The target was desiccation-related protein At2g46140, from Mesangiospermae.

Target sequence: MASADEKVVEEKASVISSLLDKAKGFFAEKLANIPTPEATVDDVDFKGVTRDGVDYHAKVSVKNPYSQSIPICQISYILKSATRTIASGTIPDPGSLVGSGTTVLDVPVKVAYSIAVSLMKDMCTDWDIDYQLDIGLTFDIPVVGDITIPVSTQGEIKLPSLRDFF

Starting binder sequence: GYRERLRELRERFYEQLAATDNPKLQRAVQRLLDALERGGPGDRREIREAFIEFLDELEENLDENPDAFVRLFDDLLRFFARRD

Structure prediction before any mutation:
Amino acid sequence: MASADEKVVEEKASVISSLLDKAKGFFAEKLANIPTPEATVDDVDFKGVTRDGVDYHAKVSVKNPYSQSIPICQISYILKSATRTIASGTIPDPGSLVGSGTTVLDVPVKVAYSIAVSLMKDMCTDWDIDYQLDIGLTFDIPVVGDITIPVSTQGEIKLPSLRDFF
Amino acid sequence: GYRERLRELRERFYEQLAATDNPKLQRAVQRLLDALERGGPGDRREIREAFIEFLDELEENLDENPDAFVRLFDDLLRFFARRD
Repeated sequence: MASADEKVVEEKASVISSLLDKAKGFFAEKLANIPTPEATVDDVDFKGVTRDGVDYHAKVSVKNPYSQSIPICQISYILKSATRTIASGTIPDPGSLVGSGTTVLDVPVKVAYSIAVSLMKDMCTDWDIDYQLDIGLTFDIPVVGDITIPVSTQGEIKLPSLRDFF
Repeated sequence: GYRERLRELRERFYEQLAATDNPKLQRAVQRLLDALERGGPGDRREIREAFIEFLDELEENLDENPDAFVRLFDDLLRFFARRD
């Protein structure tokens, strides 16, 4: 049960990680001459627990340097704690960037229930609970075609103020 | 403050547990709430053990009473989100 969820999350994360690695390589080599959207993660908020798992939402601001609206082809994410992948996915119907402006995207991140419970148990025995959230934003840029822009954020899992008790 | 938030959590848990016929979960929740109320450094082991016991019961019983268990878990996570 927990291993089935973990296998699905790892399989999705492997595909997304390959995409992000290629995107990072592309950025490292050459972007000075191509106007590209600029993205930042503004906030990552706990939203609640549902039957499907624990929900977080990341707000990502994206500046569109083109006067044209830009379609968003895909938003992908990987959430890790230490070396363990705890969530991954791809967002359907992400919309478009407004022309010559900033669009705030809401990236839902869902941690499967069994993984969330397992993570909480691990926190009770090993306190160091840092997270890294990697997001890939794929845009259809005029003339250039599809470009994936990686953006990342790091922090501590805020929900457990369990540190005060442990 | 912490004591007010804990009192509110206890009230919410009692309401949800009244709808649940699960003595092990009721006991685990009561143990956790009592340990949190004492809240000192000497209670850290008790809080940890009670929390793990609560998580075990939650995991075992999710399929039988998913709505009640989801609400208990949500309430607890919001409590540990600290606040205010």

All structures and binding effects were computed rather than measured, and could be mistaken.

The first step changed the binder by Val70Ala and Phe73Leu, both in helix 4. Val70 had touched the target's Val49, Thr50 and Arg51, and Phe73 its Val49, Tyr113 and Val117. Predicted binding held steady, so the starting design remained the parent. Ala70 reached only Thr50, while Leu73 exchanged Val117 for Met120. Smaller nonpolar side chains seemed tolerable here.

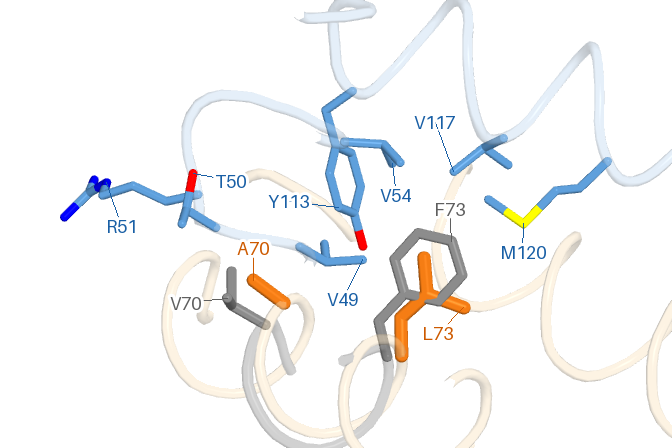
Phe73Leu and Val70Ala near target Val49, Thr50, Arg51 and Tyr113, with old side chains gray, new ones orange and target residues blue. The close-ups each come from a single predicted structure, whose polar contacts are dashed; a bond that most other predictions lack is treated as absent in the text.

Ile52Met and Val70Met came next. Ile52, in helix 3, had rested against target Cys124, and Val70 against Val49, Thr50 and Arg51. The modeled complex was essentially unaffected, and the parent stayed. Met52 added target Lys121 while Met70 lost Val49, perhaps an even trade.

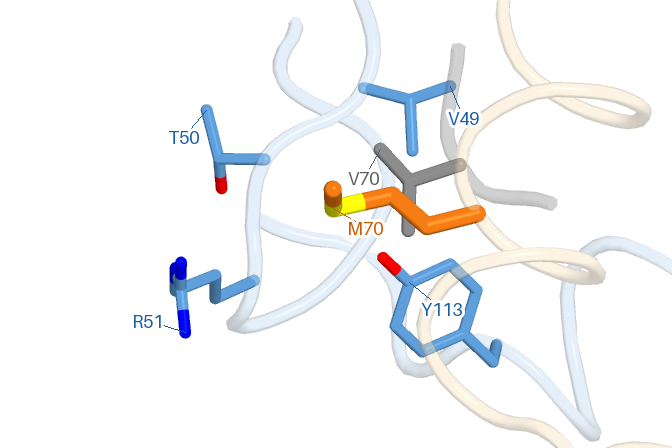
Val70Met beside target Val49, Thr50, Arg51 and Tyr113.

Ile47Arg was then paired with Val70Ala. Ile47, in helix 3, had contacted target Phe165, and Val70 the stretch from Val49 to Arg51. Predicted affinity went up, and this variant became the parent. Arg47 lay against Phe165 and Phe166 and hydrogen-bonded to the Phe165 backbone, while Ala70 kept Val49 and Thr50. Arginine's long stem and polar tip probably suited the target's exposed chain end, although neither change was tested alone.

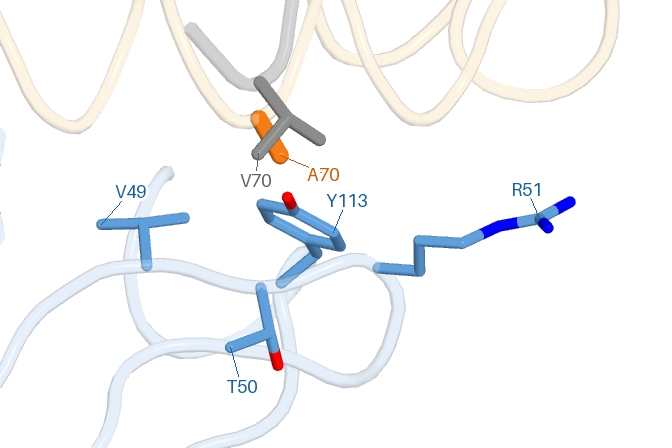
Val70Ala beside target Val49, Thr50, Arg51 and Tyr113.

The next step combined Phe73Thr and Phe79Leu in helix 4. Phe73 now touched target Val49, Tyr113, Ala116 and Met120, and Phe79 touched Phe165. Predicted binding deteriorated, and the parent was kept. Thr73 hydrogen-bonded to Tyr113 but lost Ala116 and Met120, and Leu79 had no stable partner. One hydrogen bond apparently could not repay the lost nonpolar contact.

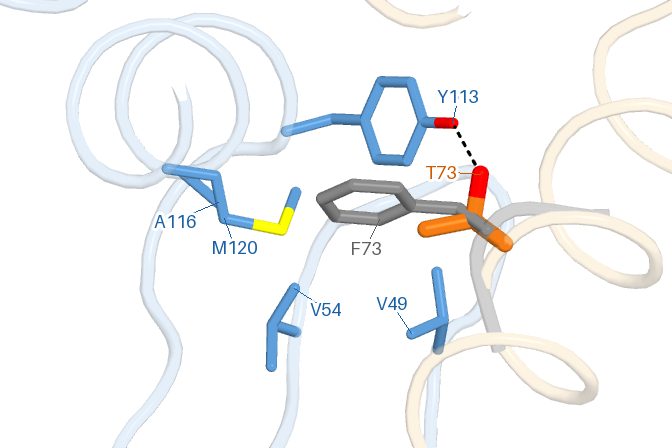
Phe73Thr among target Val49, Val54, Tyr113, Ala116 and Met120.

Leu36Phe and Phe80His followed. Leu36, in helix 2, had touched target Phe165. Phe80, in helix 4, had nestled among Leu159, Ser161, Leu162, Phe165 and Phe166, with a backbone hydrogen bond to Ser161. The modeled complex was strongly destabilized, and both changes were dropped. No reliable binding arrangement emerged, leaving the cause uncertain: histidine may have been too polar for this pocket, or Phe36 too bulky.

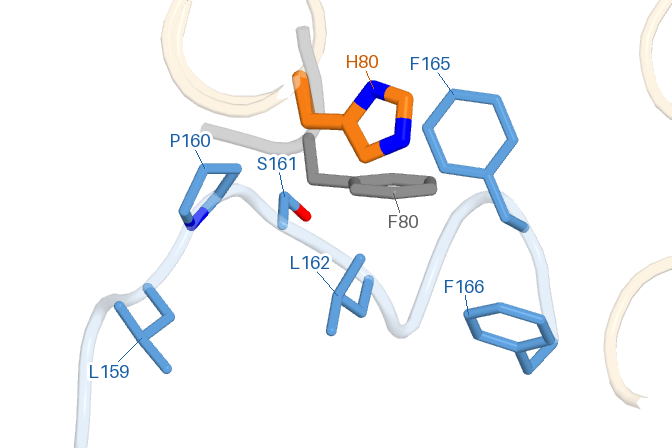
Phe80His near target Leu159, Leu162, Phe165 and Phe166.

Arg44Lys was tried with Arg78Phe. Arg44, in helix 3, had hydrogen-bonded to the backbone of target Arg163 and Asp164. Arg78, in helix 4, had touched Phe46 and bonded to the Lys47 backbone. Predicted affinity went down, so the parent stood. Lys44 only grazed the target's tail, and Phe78 kept just Phe46. The arginines' hydrogen bonds were probably missed.

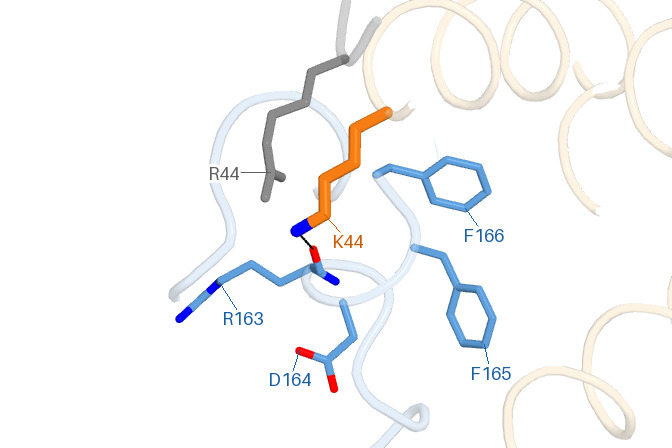
Arg44Lys beside target Arg163, Asp164, Phe165 and Phe166.

Glu59Arg and Asp67Ala replaced acidic residues in helices 3 and 4. Glu59 had touched target Val117, and Asp67 had formed a salt bridge with Arg51. Predicted binding deteriorated sharply, and the variant was discarded. Arg59 and Ala67 kept those neighbors, but the salt bridge was gone. Extra positive charge near target Lys121 may have compounded the loss.

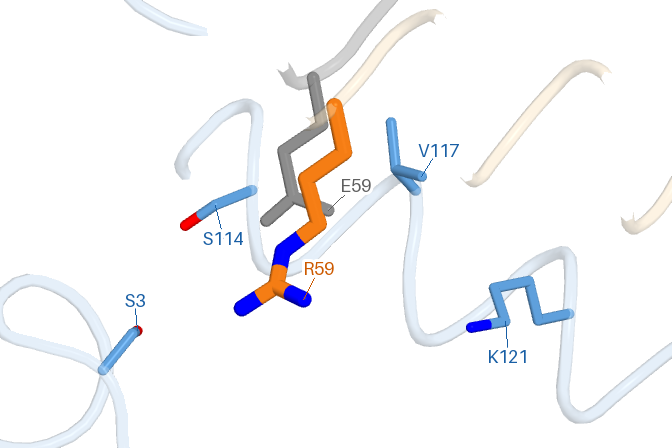
Glu59Arg near target Ser114, Val117 and Lys121.

Another step made Arg78Glu and Arg83Tyr. Arg78 had engaged target Phe46 and the Lys47 backbone, while Arg83, in the binder's terminal loop, had touched Pro160. The modeled complex was destabilized, and the parent was retained. Tyr83 hydrogen-bonded to target Asp164, but Glu78 made no lasting contact, plausibly because glutamate is shorter and cannot donate arginine's hydrogen bond.

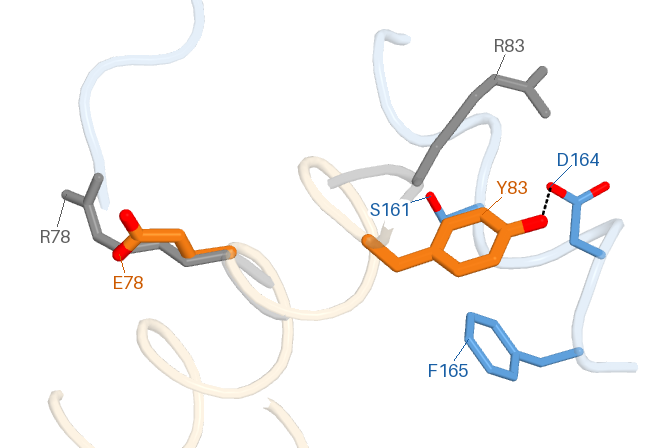
Arg83Tyr and Arg78Glu, with the old binder laid onto the new pose and target Ser161, Asp164 and Phe165 drawn.

Asp67Tyr and Leu77Met both altered helix 4. Asp67 had paired with target Arg51, and Leu77 had sat among Phe46, Val54 and Met120. Predicted affinity fell, and neither change was kept. Tyr67 met Arg51 without a salt bridge, Met77 retained only Met120, and binder Asp74 lost its hydrogen bond to the target's Val49 backbone. Any of these losses could have contributed.

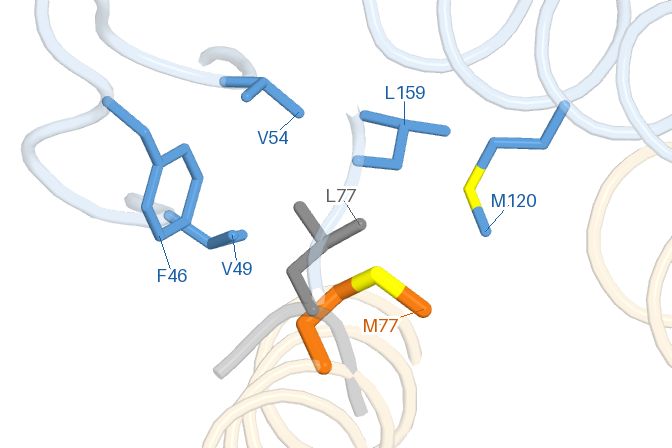
Leu77Met among target Phe46, Val49, Val54, Met120 and Leu159.

Leu62His was next combined with Phe80Leu. Leu62, in helix 3, had touched target Tyr113, and Phe80 had occupied the pocket formed by Leu159, Leu162, Phe165 and Phe166. Predicted binding held steady, leaving the parent in place. His62 kept Tyr113 and added a hydrogen bond to the Arg51 backbone. Leu80 lost Leu159 and Leu162 but held both phenylalanines and a backbone bond to Ser161, which apparently sufficed.

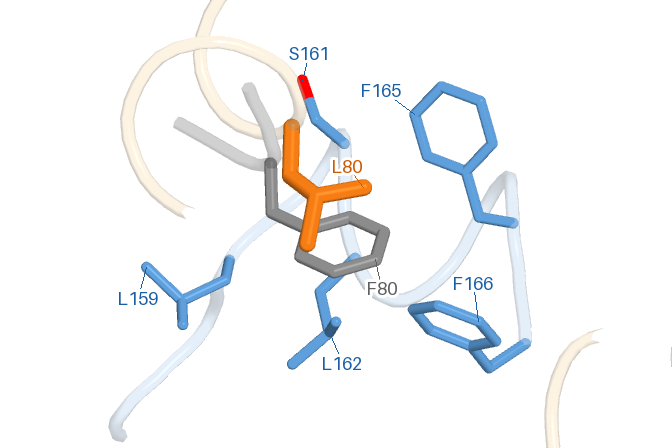
Phe80Leu near target Leu159, Ser161, Leu162, Phe165 and Phe166.

Phe73Leu and Phe80Leu were then made together. Phe73 had contacted target Val49, Tyr113, Ala116 and Met120, and Phe80 the pocket around Leu162. The modeled complex was about as stable as the parent, which was retained. Leu73 kept Val49 and Met120, and Leu80 again held Ser161, Phe165 and Phe166. Neither position seemed to require an aromatic ring.

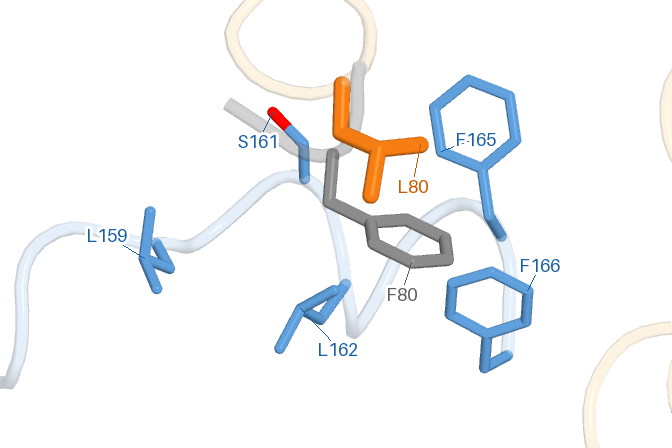
Phe80Leu beside target Ser161, Leu162, Phe165 and Phe166.

The following step introduced Arg5Lys in helix 1 and Ala81Leu in helix 4. Arg5 had only brushed target Ser161, and Ala81 had skimmed Lys158, Leu159 and Pro160. Predicted affinity rose, and the variant became the parent. Lys5 hydrogen-bonded to Ser161, while Leu81 reached Phe46 and Leu159, probably filling nonpolar space that alanine had left open. Either change, or both, could have been responsible.

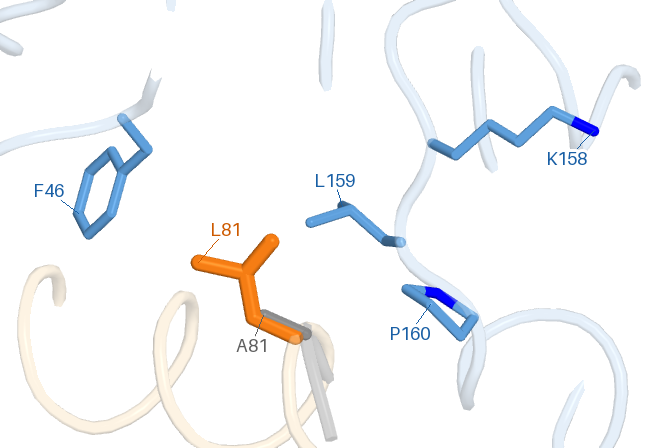
Ala81Leu near target Phe46, Lys158, Leu159 and Pro160.

Arg47Tyr and Leu62Phe were tried in helix 3. Arg47 had lain against target Phe165 and Phe166 and bonded to the Phe165 backbone, while Leu62 had touched Tyr113. Predicted binding deteriorated, so the parent stayed. Phe62 added Arg51, and Tyr47 kept both phenylalanines but lacked the hydrogen bond, a likely source of the decline.

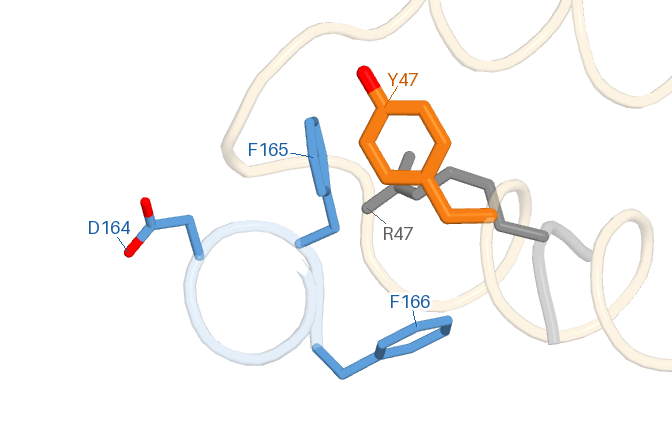
Arg47Tyr beside target Asp164, Phe165 and Phe166.

Phe51Leu was paired with Arg78Glu. Binder Phe51, in helix 3, had spanned target Met120, Cys124 and Phe166, and Arg78 had engaged Phe46 and the Lys47 backbone. The modeled complex was greatly destabilized, and the pair was dropped. Leu51 touched Cys124 and Phe165 but lost Met120 and Phe166, and Glu78 again found no steady partner. The drop exceeded that of the earlier Arg78Glu variant, hinting that the large ring mattered, though the parent and accompanying change differed.

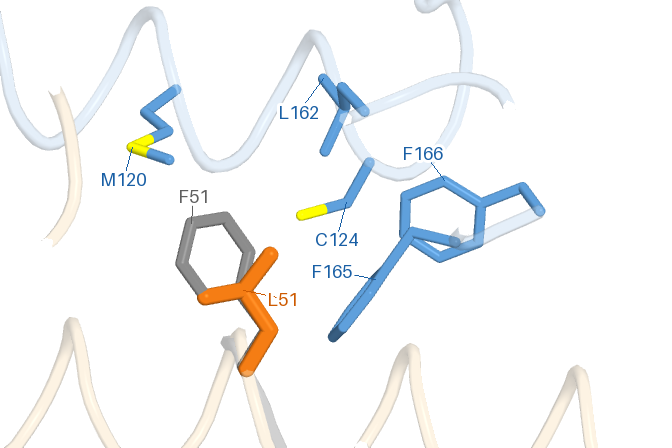
Phe51Leu among target Met120, Cys124, Leu162, Phe165 and Phe166.

Ile52Gln and Phe80Gln came next. Ile52 had contacted target Lys121 and Cys124, and Phe80 the pocket around Leu162. Predicted affinity fell steeply, and the parent was kept. The binder could not be placed with confidence, so no new contacts could be assigned. Polar amides may have been poorly suited to these largely nonpolar sites.

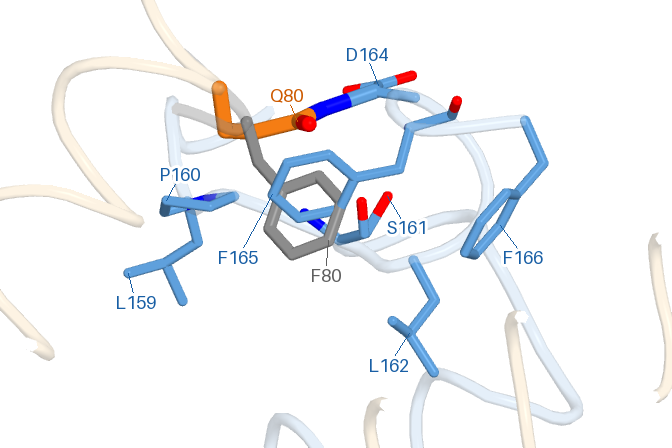
Phe80Gln near target Leu159, Ser161, Leu162 and Phe165.

Leu62Phe was then combined with Phe69Met in helix 4. Leu62 had rested on target Tyr113, which Phe69 had only grazed. Predicted binding improved, and both changes entered the parent. Phe62 touched target Arg51 and Tyr113, Met69 remained marginal, and the backbone of binder Leu58 gained a hydrogen bond with Tyr113. Phe62 had made the same contacts in the unsuccessful Arg47Tyr variant, so the gain may have depended on keeping Arg47 or on Met69 making room.

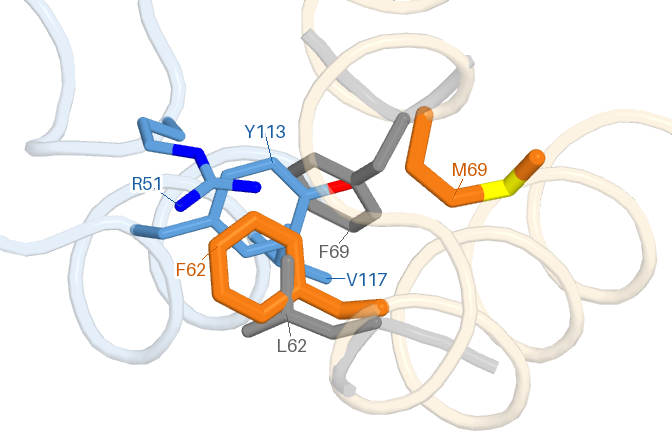
Leu62Phe and Phe69Met near target Arg51, Tyr113 and Val117.

Lys5Val was tried with Phe80Tyr. Lys5 and the Phe80 backbone had both hydrogen-bonded to target Ser161, and the Phe80 ring had met Leu159, Leu162 and Phe165. The modeled complex was strongly destabilized, and the parent stood. Val5 had no stable contact, Tyr80 touched only Pro160 and Phe165, and binder Arg82 also lost its backbone bond to Ser161. The added hydroxyl may have displaced the ring from its pocket, though the loss of Lys5 could also have mattered.

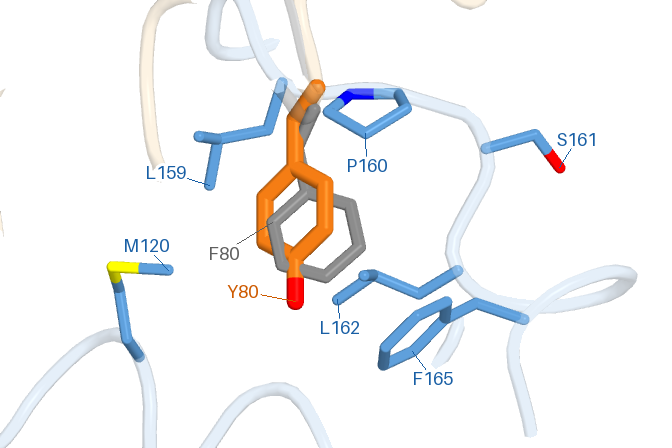
Phe80Tyr near target Leu159, Pro160, Ser161, Leu162 and Phe165.

The best design carried Arg5Lys, Ile47Arg, Leu62Phe, Phe69Met, Val70Ala and Ala81Leu. It was predicted to bind far better than the starting design, with a confidently modeled interface.

Final binder sequence: GYREKLRELRERFYEQLAATDNPKLQRAVQRLLDALERGGPGDRRERREAFIEFLDELEENFDENPDAMARLFDDLLRFFLRRD

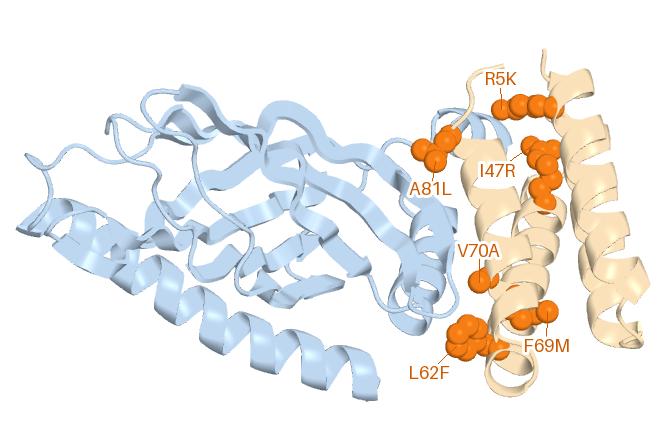
The whole final complex, with the target pale blue, the binder pale orange and side chains that differ from the start as orange spheres.

Because changes came in pairs, the preferences of single positions remained inferences. The predictions favored a nonpolar core on binder helices 3 and 4: Phe51 against target Met120, Cys124 and Phe166; Leu77 and Leu81 against Phe46; and phenylalanine or leucine at both 73, facing Val49, and 80, facing Phe165. Position 70 tolerated alanine, valine or methionine, and Phe62 with Met69 suited the region around target Tyr113.

Around this core, the predictions favored binder Arg44, Arg47 and Arg78 for hydrogen bonds to the target backbone, Lys5 near target Ser161, and the acidic Asp67 and Glu59 facing target Arg51 and Lys121. They argued against polar side chains at 73 or 80, tyrosine included at 80, against shrinking Phe51, and against giving up those arginines or acidic residues.